# A minibinder for a Peptidase S74 domain-containing protein

The binder covers a surface made mostly of loops, rich in aromatic side chains and bordered by a helix, on a Peptidase S74 domain-containing protein from Sphingomonadaceae. Every structure and outcome here is a prediction, with no binding measurements behind it.

Target sequence: MGWKAVRDHYRIEHLVQVTSAGICIGSPYIHNIIVISLDRGEIVRRWGTPHDGSLGRYLDEMDADPFKLADLVAQADVFERSMSVFTYEGGDIVEKQCEELGYPNVTHDGCMQYENTFSPDAGLVRVWAIDSAKAGIEWMTEAVENAQRDLRERVERLNQRKADLEKLQGEASA

Starting binder: GRLEFTPLPGEYMEASIEDGEQVLRIRNKDEKKGREIAQEIIKMAKEIDPNFEITSEYDPDKGQIILRIKEQ

A model of the two together, with the target as the first chain:
């Protein structure tokens, strides 16, 4: 798979990474402005109107030769360096290979390196993973409580509608 | 169209649609770091569509920055 080949050929200055959606061009927080499918090497998302900037240029060049884009996606990328870095995925500490450490950067598989989730020090990554899980529990506890309250309110509204209907039907029968 | 925000691993962000606006809540213990993240997002959003109306406010009680993004 050729995410690096695509980046290099079109001289893409934006972040290029690989997600479940495909090869994504964008930024760390808005990563899917242009998405290219892995199976067909085709543009499947064109978020935003092409403008006079670099995003428009990439789209124009890709559109001008879609067979070239597909060929690049189908390539096996060549990496000049292979350095170990660790991250966490849920409760697992995972080792990956990269050409460069730091942020913004990507591993060989196209995964974006985040400055607070990737390190050559697996022990540090474990500390980050634990801290992230603790903060996430706090956020999700509140979200669950809010959802439970909303459900109870909806059930009460449903029961009121049933009671209204019973009253109307009972009055009509009388 | 609407922007798709991705909550990143290890950073506490929540994206939602509230009253027809795209809303992004950024929590960071360091207010300065949170503002830097918000500015990076604003910069990218403006590159996508310079007509986006974007407001930013800080909620000191929750330690979060709230971005609201509207199409013009």
């Amino acid at each position: 798979m050729g995410w690096k080949a695509v980046r290099d050929h079109y001289r893409i200055e934006h972040l290029v990474q690989v997600t479940s959606a495909g090869i994504c061009i964008g930024s760390p927080y808005i990563h899917n402005i242009i998405v290219i499918s892995l199976d067909r090497g085709e543009i499947v998302r064109r978020w935003g109107t092409p403008h006079d900037g670099s995003l428009g240029r990439y789209l124009d060049e890709m559109d001008a030769d879609p067979f070239k884009l597909a060929d690049l996606v189908a390539q096996a990328d060549v990496f000049e360096r292979s350095m170990s870095v660790f991250t966490y995925e849920g409760g697992d500490i995972v080792e990956k290979q990269c050409e460069e450490l730091g942020y913004p950067n990507v591993t060989h598989d196209g995964c974006m390196q985040y400055e607070n989730t990737f390190s050559p020090d697996a022990g540090l990554v474990r500390v980050w993973a634990i801290d992230s899980a603790k903060a996430g529990i706090e956020w999700m506890t509140e979200a669950v409580e809010n959802a439970q309250r909303d459900l109870r309110e909806r059930v009460e509204r449903l029961n009121q509608r049933k009671a209204d209907l019973e009253k109307l039907q009972g009055e009509a029968s009388a | 169209g609407r922007l798709e925000f991705t909550p990143l691993p290890g950073e506490y962000m929540e994206a939602s649609i509230e009253d027809g606006e795209q809303v992004l809540r950024i929590r960071n213990k360091d207010e300065k770091k949170g503002r830097e993240i918000a500015q990076e997002i604003i910069k990218m959003a403006k590159e996508i569509d310079p007509n986006f109306e974007i407001t930013s406010e800080y909620d000191p009680d929750k330690g979060q920055i709230i971005l609201r993004i509207k199409e013009q």

Each trial modifies the current lead, initially this 72-residue design. Substitutions always refer to binder residues.

## The Trp47 patch and the Trp139 helix

Trial 1 combines Arg27→Tyr and Ile48→Gln. Arg27, on the binder's second strand, rests against target Trp139. Ile48, on its first helix, meets target Ile33 and Trp47 and hydrogen-bonds to His51 through its backbone. With both substitutions in place, predicted binding is weaker than for the current lead. The variant has no reliable placement on the target. A polar amide may suit the hydrophobic patch poorly, but the two effects cannot be separated.

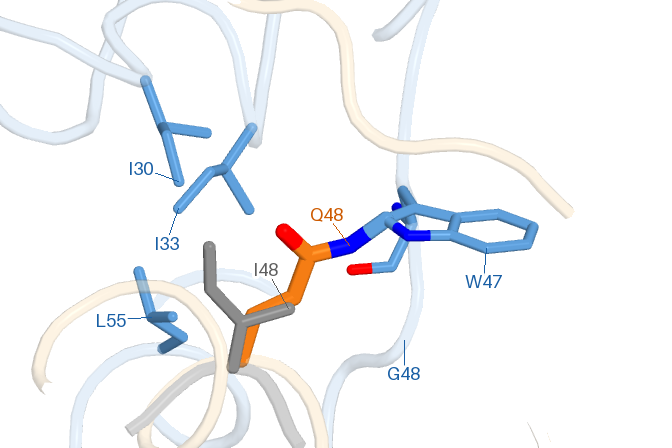
Ile48→Gln near target Ile30, Ile33 and Trp47, with the old side chain gray, the new one orange and target residues blue. These views use one predicted model apiece and draw its polar contacts as dashes; the text counts only contacts that most of the models share.

Trial 2 makes Glu14→Asn on the first strand, where the glutamate only grazes target Trp139. The modelled complex seems about as tightly bound as before. Asn14 has no lasting target contact, while binder Glu47 gains one with target Leu55. Position 14 probably contributes little, and the lead is unchanged.

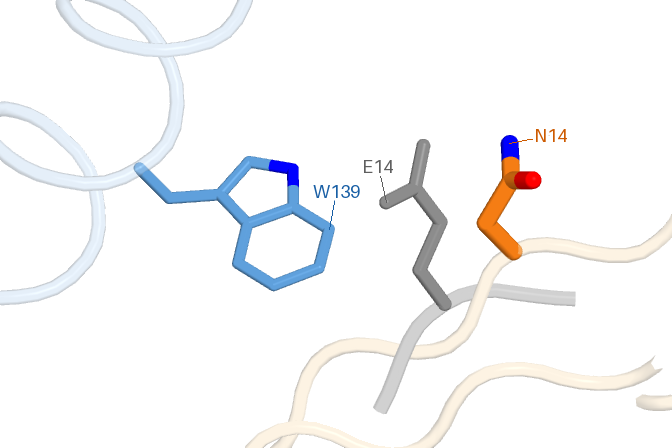
Glu14→Asn beside target Trp139.

Trial 3 tests Ile48→Tyr alone, replacing the side chain that lies against target Ile33 and Trp47. The predicted result is a loss of binding relative to the current lead. The binder's position becomes uncertain, perhaps because a long, hydroxyl-tipped ring cannot fit where the compact isoleucine does.

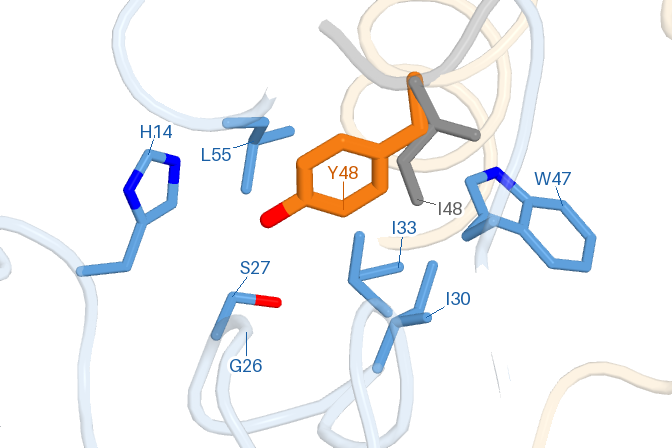
Ile48→Tyr among target residues including Ile30, Ile33 and Trp47.

## Around Ile30, Ile33 and Trp139

Trial 4 introduces Met44→Gly in the first helix, where the methionine contacts target His14, Ser27, Ile30 and Ile33. The substitution is predicted to be highly beneficial for binding, and the variant becomes the current lead. Gly44 only brushes Ser27 and Ile30, but contacts appear elsewhere: the binder's Gly10 backbone hydrogen-bonds to target Ser132, Arg27 reaches target Ala135, and Lys62 forms a salt bridge with target Glu142. Removing methionine may let the binder settle differently, though the local contacts do not explain so large a gain.

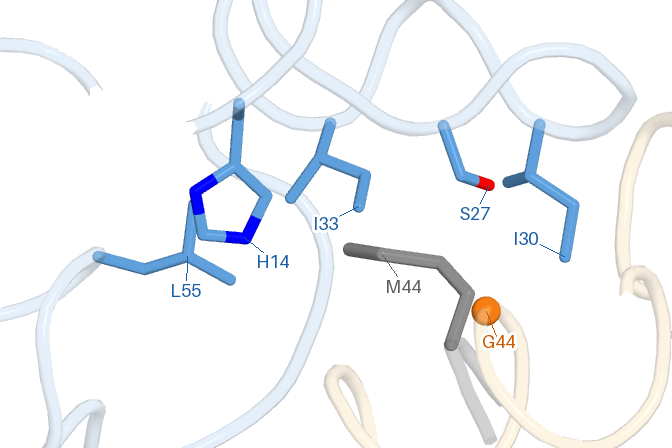
Met44→Gly facing target His14, Ser27, Ile30 and Ile33.

Trial 5 pairs Tyr12→Asp with Arg27→Ile. In the lead, Tyr12 on the first strand hydrogen-bonds to target Ser132 and lies along Ala135, Gly136 and Trp139. Arg27 touches Ala135 and Trp139 and forms a salt bridge with Glu138. With these substitutions, predicted binding is about the same, so the lead stays. Neither new residue holds a target contact, while binder Pro9 gains contacts with target Tyr114 and Asn116. The hold on the target's helix may be dispensable, or the Pro9 contacts may compensate.

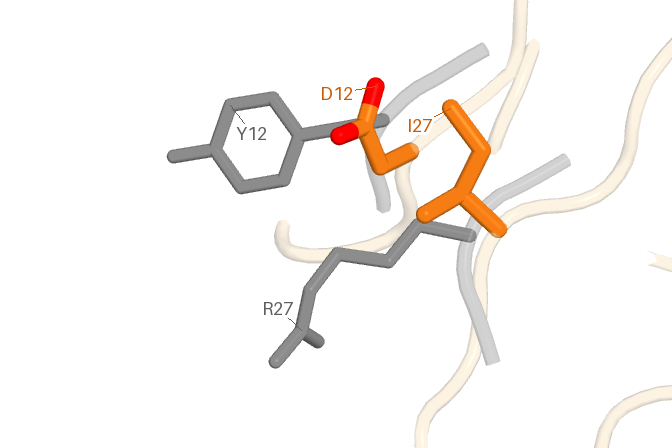
Tyr12→Asp and Arg27→Ile, with the old binder overlaid on the new pose and no target residue near enough to draw.

Trial 6 makes Ile48→Arg, again at the contact with target Ile33 and Trp47. The modelled complex seems more loosely bound than the current lead. Arg48 still touches both residues, but binder Tyr12 no longer rests on target Ser132, and the salt bridge from Lys62 to target Glu142 disappears. A long, charged side chain probably fits this hydrophobic patch less well and shifts the binder.

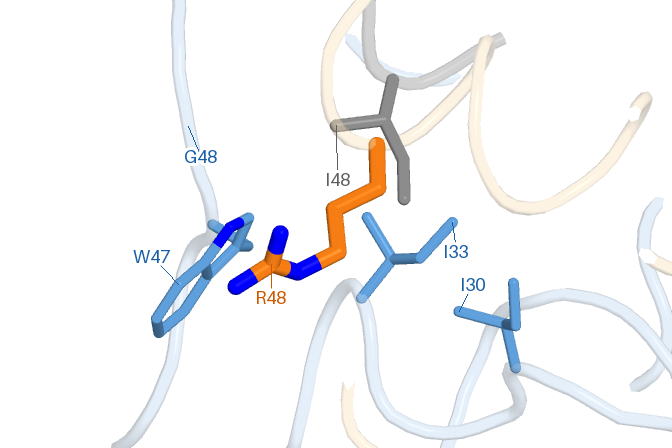
Ile48→Arg near target Ile30, Ile33 and Trp47.

## The Tyr29 loop and surrounding contacts

Trial 7 combines Phe5→Leu and Leu8→Thr in the binder's N-terminal loop. Phe5 touches target Ile30, and Leu8 sits among target Pro28, Tyr29, Met112 and Tyr114. The computed result is a loss of binding against the current lead. Leu5 retains Ile30, but Thr8 has no persistent partner, and nearby binder Pro9, Gly10 and Tyr12 also lose contacts. Threonine may be too short to reach the tyrosines, although Leu5 could share responsibility.

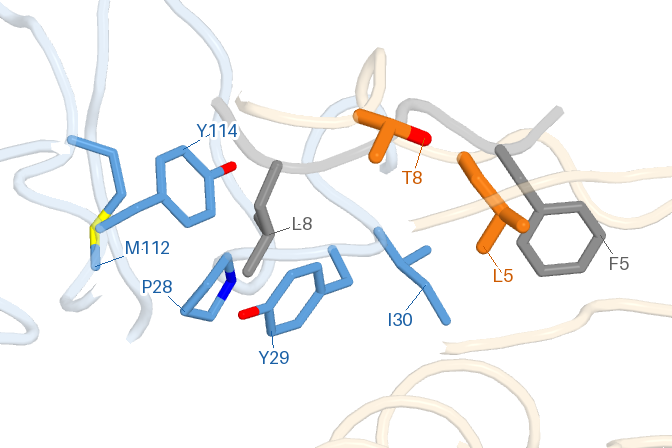
Leu8→Thr and Phe5→Leu with target Pro28, Tyr29, Ile30, Met112 and Tyr114.

Trial 8 joins Lys33→Asn and Gln64→Met. Lys33, on the first helix, forms a salt bridge with target Glu115, and Gln64, on the fourth strand, touches target Trp139. The pair is predicted to be neutral for binding and is not kept. Asn33 gives up the salt bridge, Met64 still meets Trp139, and the N-terminal loop trades some contacts for others. The bridge appears nonessential, at least alongside Met64.

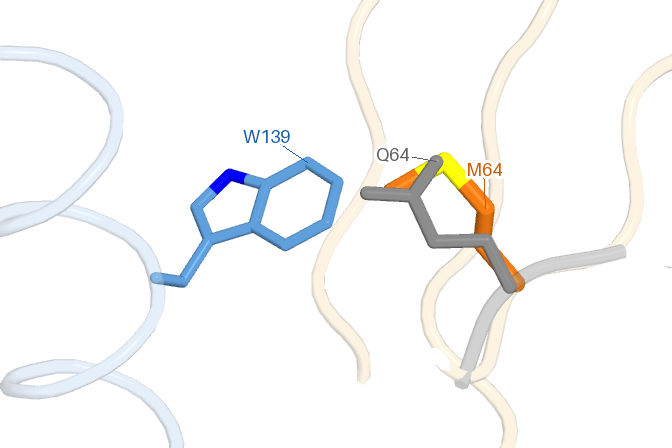
Gln64→Met beside target Trp139.

Trial 9 makes Glu11→Met and Ile48→Glu. Glu11, a loop residue, rests against target Tyr29 and hydrogen-bonds to it, while Ile48 meets target Ile33 and Trp47. With both in place, predicted binding is far weaker than for the current lead. No dependable binding geometry emerges. Methionine cannot reproduce the carboxylate's hydrogen bond, and glutamate puts a charge against a hydrophobic surface, so either or both could be responsible.

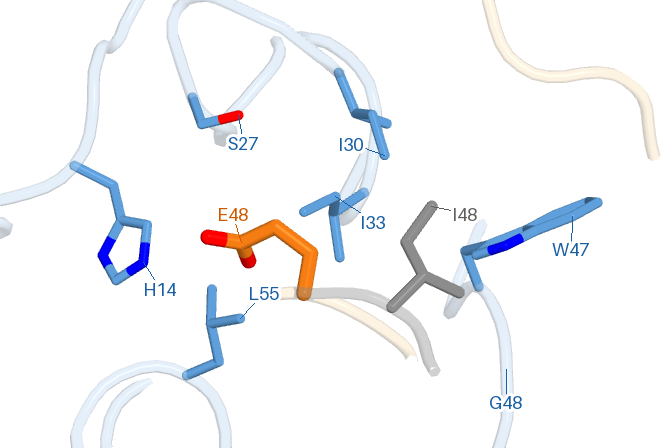
Ile48→Glu among target residues including Ile30, Ile33 and Trp47.

Trial 10 pairs Leu8→Lys with Arg27→Leu. Leu8 contacts target Pro28, Tyr29, Met112 and Tyr114, and Arg27 contacts target Ala135, Glu138 and Trp139. The modelled complex seems more tightly bound, and both substitutions pass into the current lead. Lys8 keeps Tyr29 and Tyr114, Leu27 keeps Trp139, and binder Pro9 gains Tyr114, although hydrogen bonds to target His31 and Ser132 are lost. Lysine's long aliphatic stem can lie along aromatic rings, and leucine suits a tryptophan face. Either could help, but neither is tested alone.

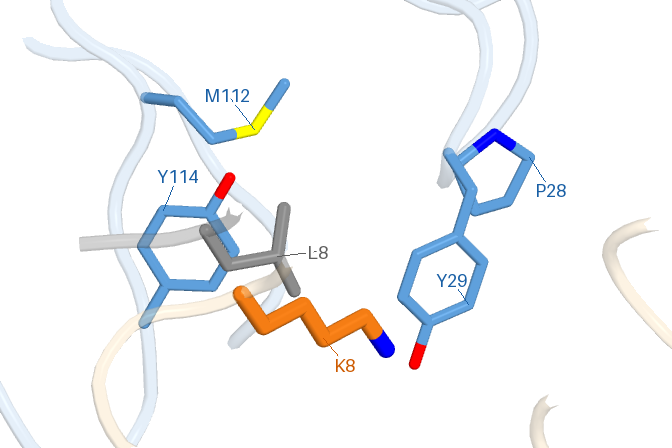
Leu8→Lys near target Pro28, Tyr29, Met112 and Tyr114.

## From Trp47 along the loop to Glu115

Trial 11 tests Leu3→Arg near the binder's N-terminus, where the leucine lies against target Trp47. The predicted result is a large loss of binding relative to the current lead. The variant cannot be placed on the target with any certainty. As at position 48, the surface around Trp47 seems to prefer a compact hydrocarbon to a long, charged side chain.

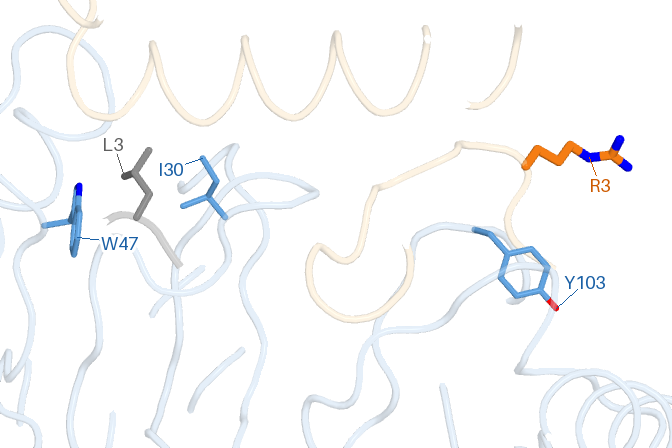
Leu3→Arg, overlaid on the earlier design's pose, with target Ile30, Trp47 and Tyr103.

Trial 12 combines Thr6→Tyr and Gly44→Val. Thr6, in the N-terminal loop, touches target His31 and shares a backbone hydrogen bond with Tyr29, while Gly44 skims target Ser27 and Ile30. Together they are expected to be neutral for binding, and the lead stands. Tyr6 preserves both interactions, plausibly because the backbone bond needs no particular side chain. Val44 meets Ser27 and Ile30 more fully, but binder Glu4 loses its salt bridge with target Arg45, so gains and losses may cancel.

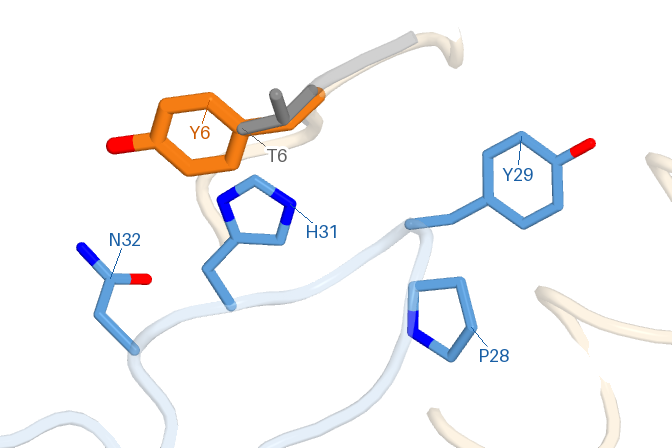
Thr6→Tyr near target Pro28, Tyr29, His31 and Asn32.

Trial 13 makes Lys8→Tyr and Glu40→Phe. Lys8 lies against target Tyr29 and Tyr114, and Glu40, on the first helix, against target Pro28 and Tyr29. With both in place, predicted binding is weaker than for the current lead. Tyr8 adds Pro28 and His31 to its contacts, but Phe40 loses Tyr29, and binder Ile48 loses target Ile30. The added rings may crowd the target's loop, though neither can be singled out.

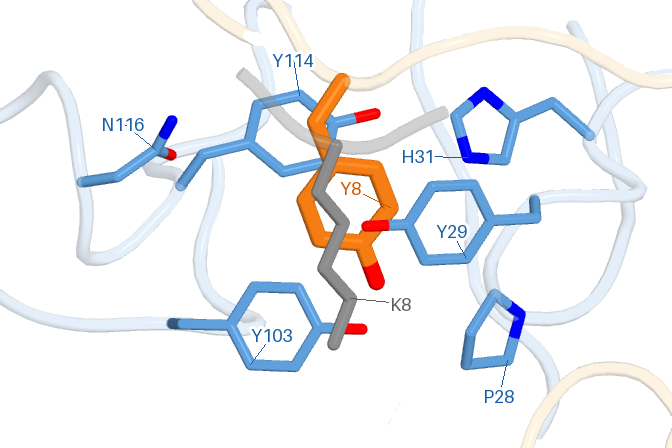
Lys8→Tyr among target residues including Pro28, Tyr29, His31 and Tyr114.

Trial 14 tests Gly44→Phe, where the glycine makes only faint contact with target Ser27 and Ile30. The modelled complex seems about as tightly bound, leaving the lead unchanged. Phe44 spreads across target His14, Gly26, Ser27, Ile30 and Ile33. The site evidently has room for a ring, yet filling it brings no predicted benefit. Bulk alone is therefore unlikely to explain methionine's poor showing here.

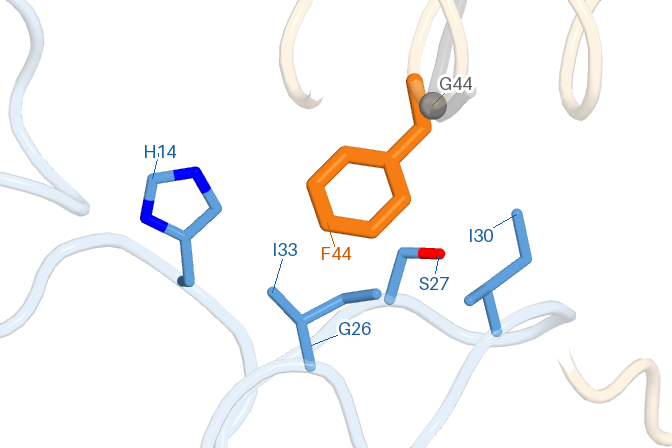
Gly44→Phe facing target His14, Gly26, Ser27, Ile30 and Ile33.

Trial 15 introduces Ile37→Tyr on the first helix, where the isoleucine rests against target Tyr29. The computed result is a loss of binding relative to the current lead. Tyr37 keeps Tyr29 and adds a hydrogen bond to target Glu115. However, binder Met13 loses Tyr29, Glu4 loses its hydrogen bond to target Asn32, and Pro9 loses target Thr117. The larger ring may disturb the fit around Tyr29 by more than its new bond repays.

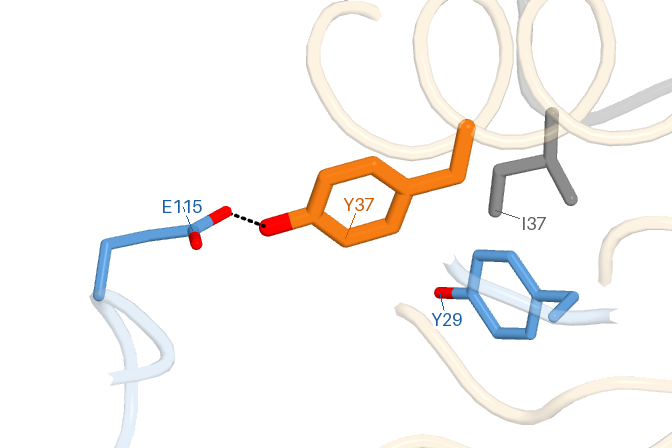
Ile37→Tyr with target Tyr29 and Glu115.

## What the predictions favor

The best design is the trial 10 variant, which carries Leu8→Lys, Arg27→Leu and Met44→Gly and is predicted to bind far better than the start.

Final binder: GRLEFTPKPGEYMEASIEDGEQVLRILNKDEKKGREIAQEIIKGAKEIDPNFEITSEYDPDKGQIILRIKEQ

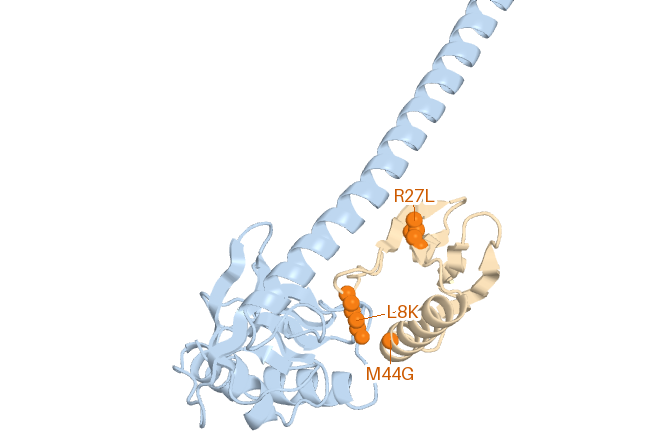
The whole final complex, with the target pale blue, the binder pale orange and side chains that differ from the start as orange spheres.

The predictions favor compact aliphatic side chains at binder positions 3 and 48, against the target's Trp47 patch. Target Tyr29 is the other center of the interface, held by the backbone of binder Thr6, a hydrogen bond from Glu11, and close contacts from Lys8, Met13, Ile37, Glu40 and Ile41. Position 37 does better with isoleucine than tyrosine. Position 8 appears to suit a long, flexible side chain and position 27 a leucine against target Trp139, though that evidence comes from paired substitutions.

Position 44 does well as glycine and tolerates phenylalanine, or valine alongside Tyr6. Positions 6, 12, 14, 33 and 64 also appear permissive, mostly in paired trials. The predictions argue against methionine at 44, charged or bulky polar side chains at the Trp47 patch, and extra aromatic rings around Tyr29, even when they add contacts.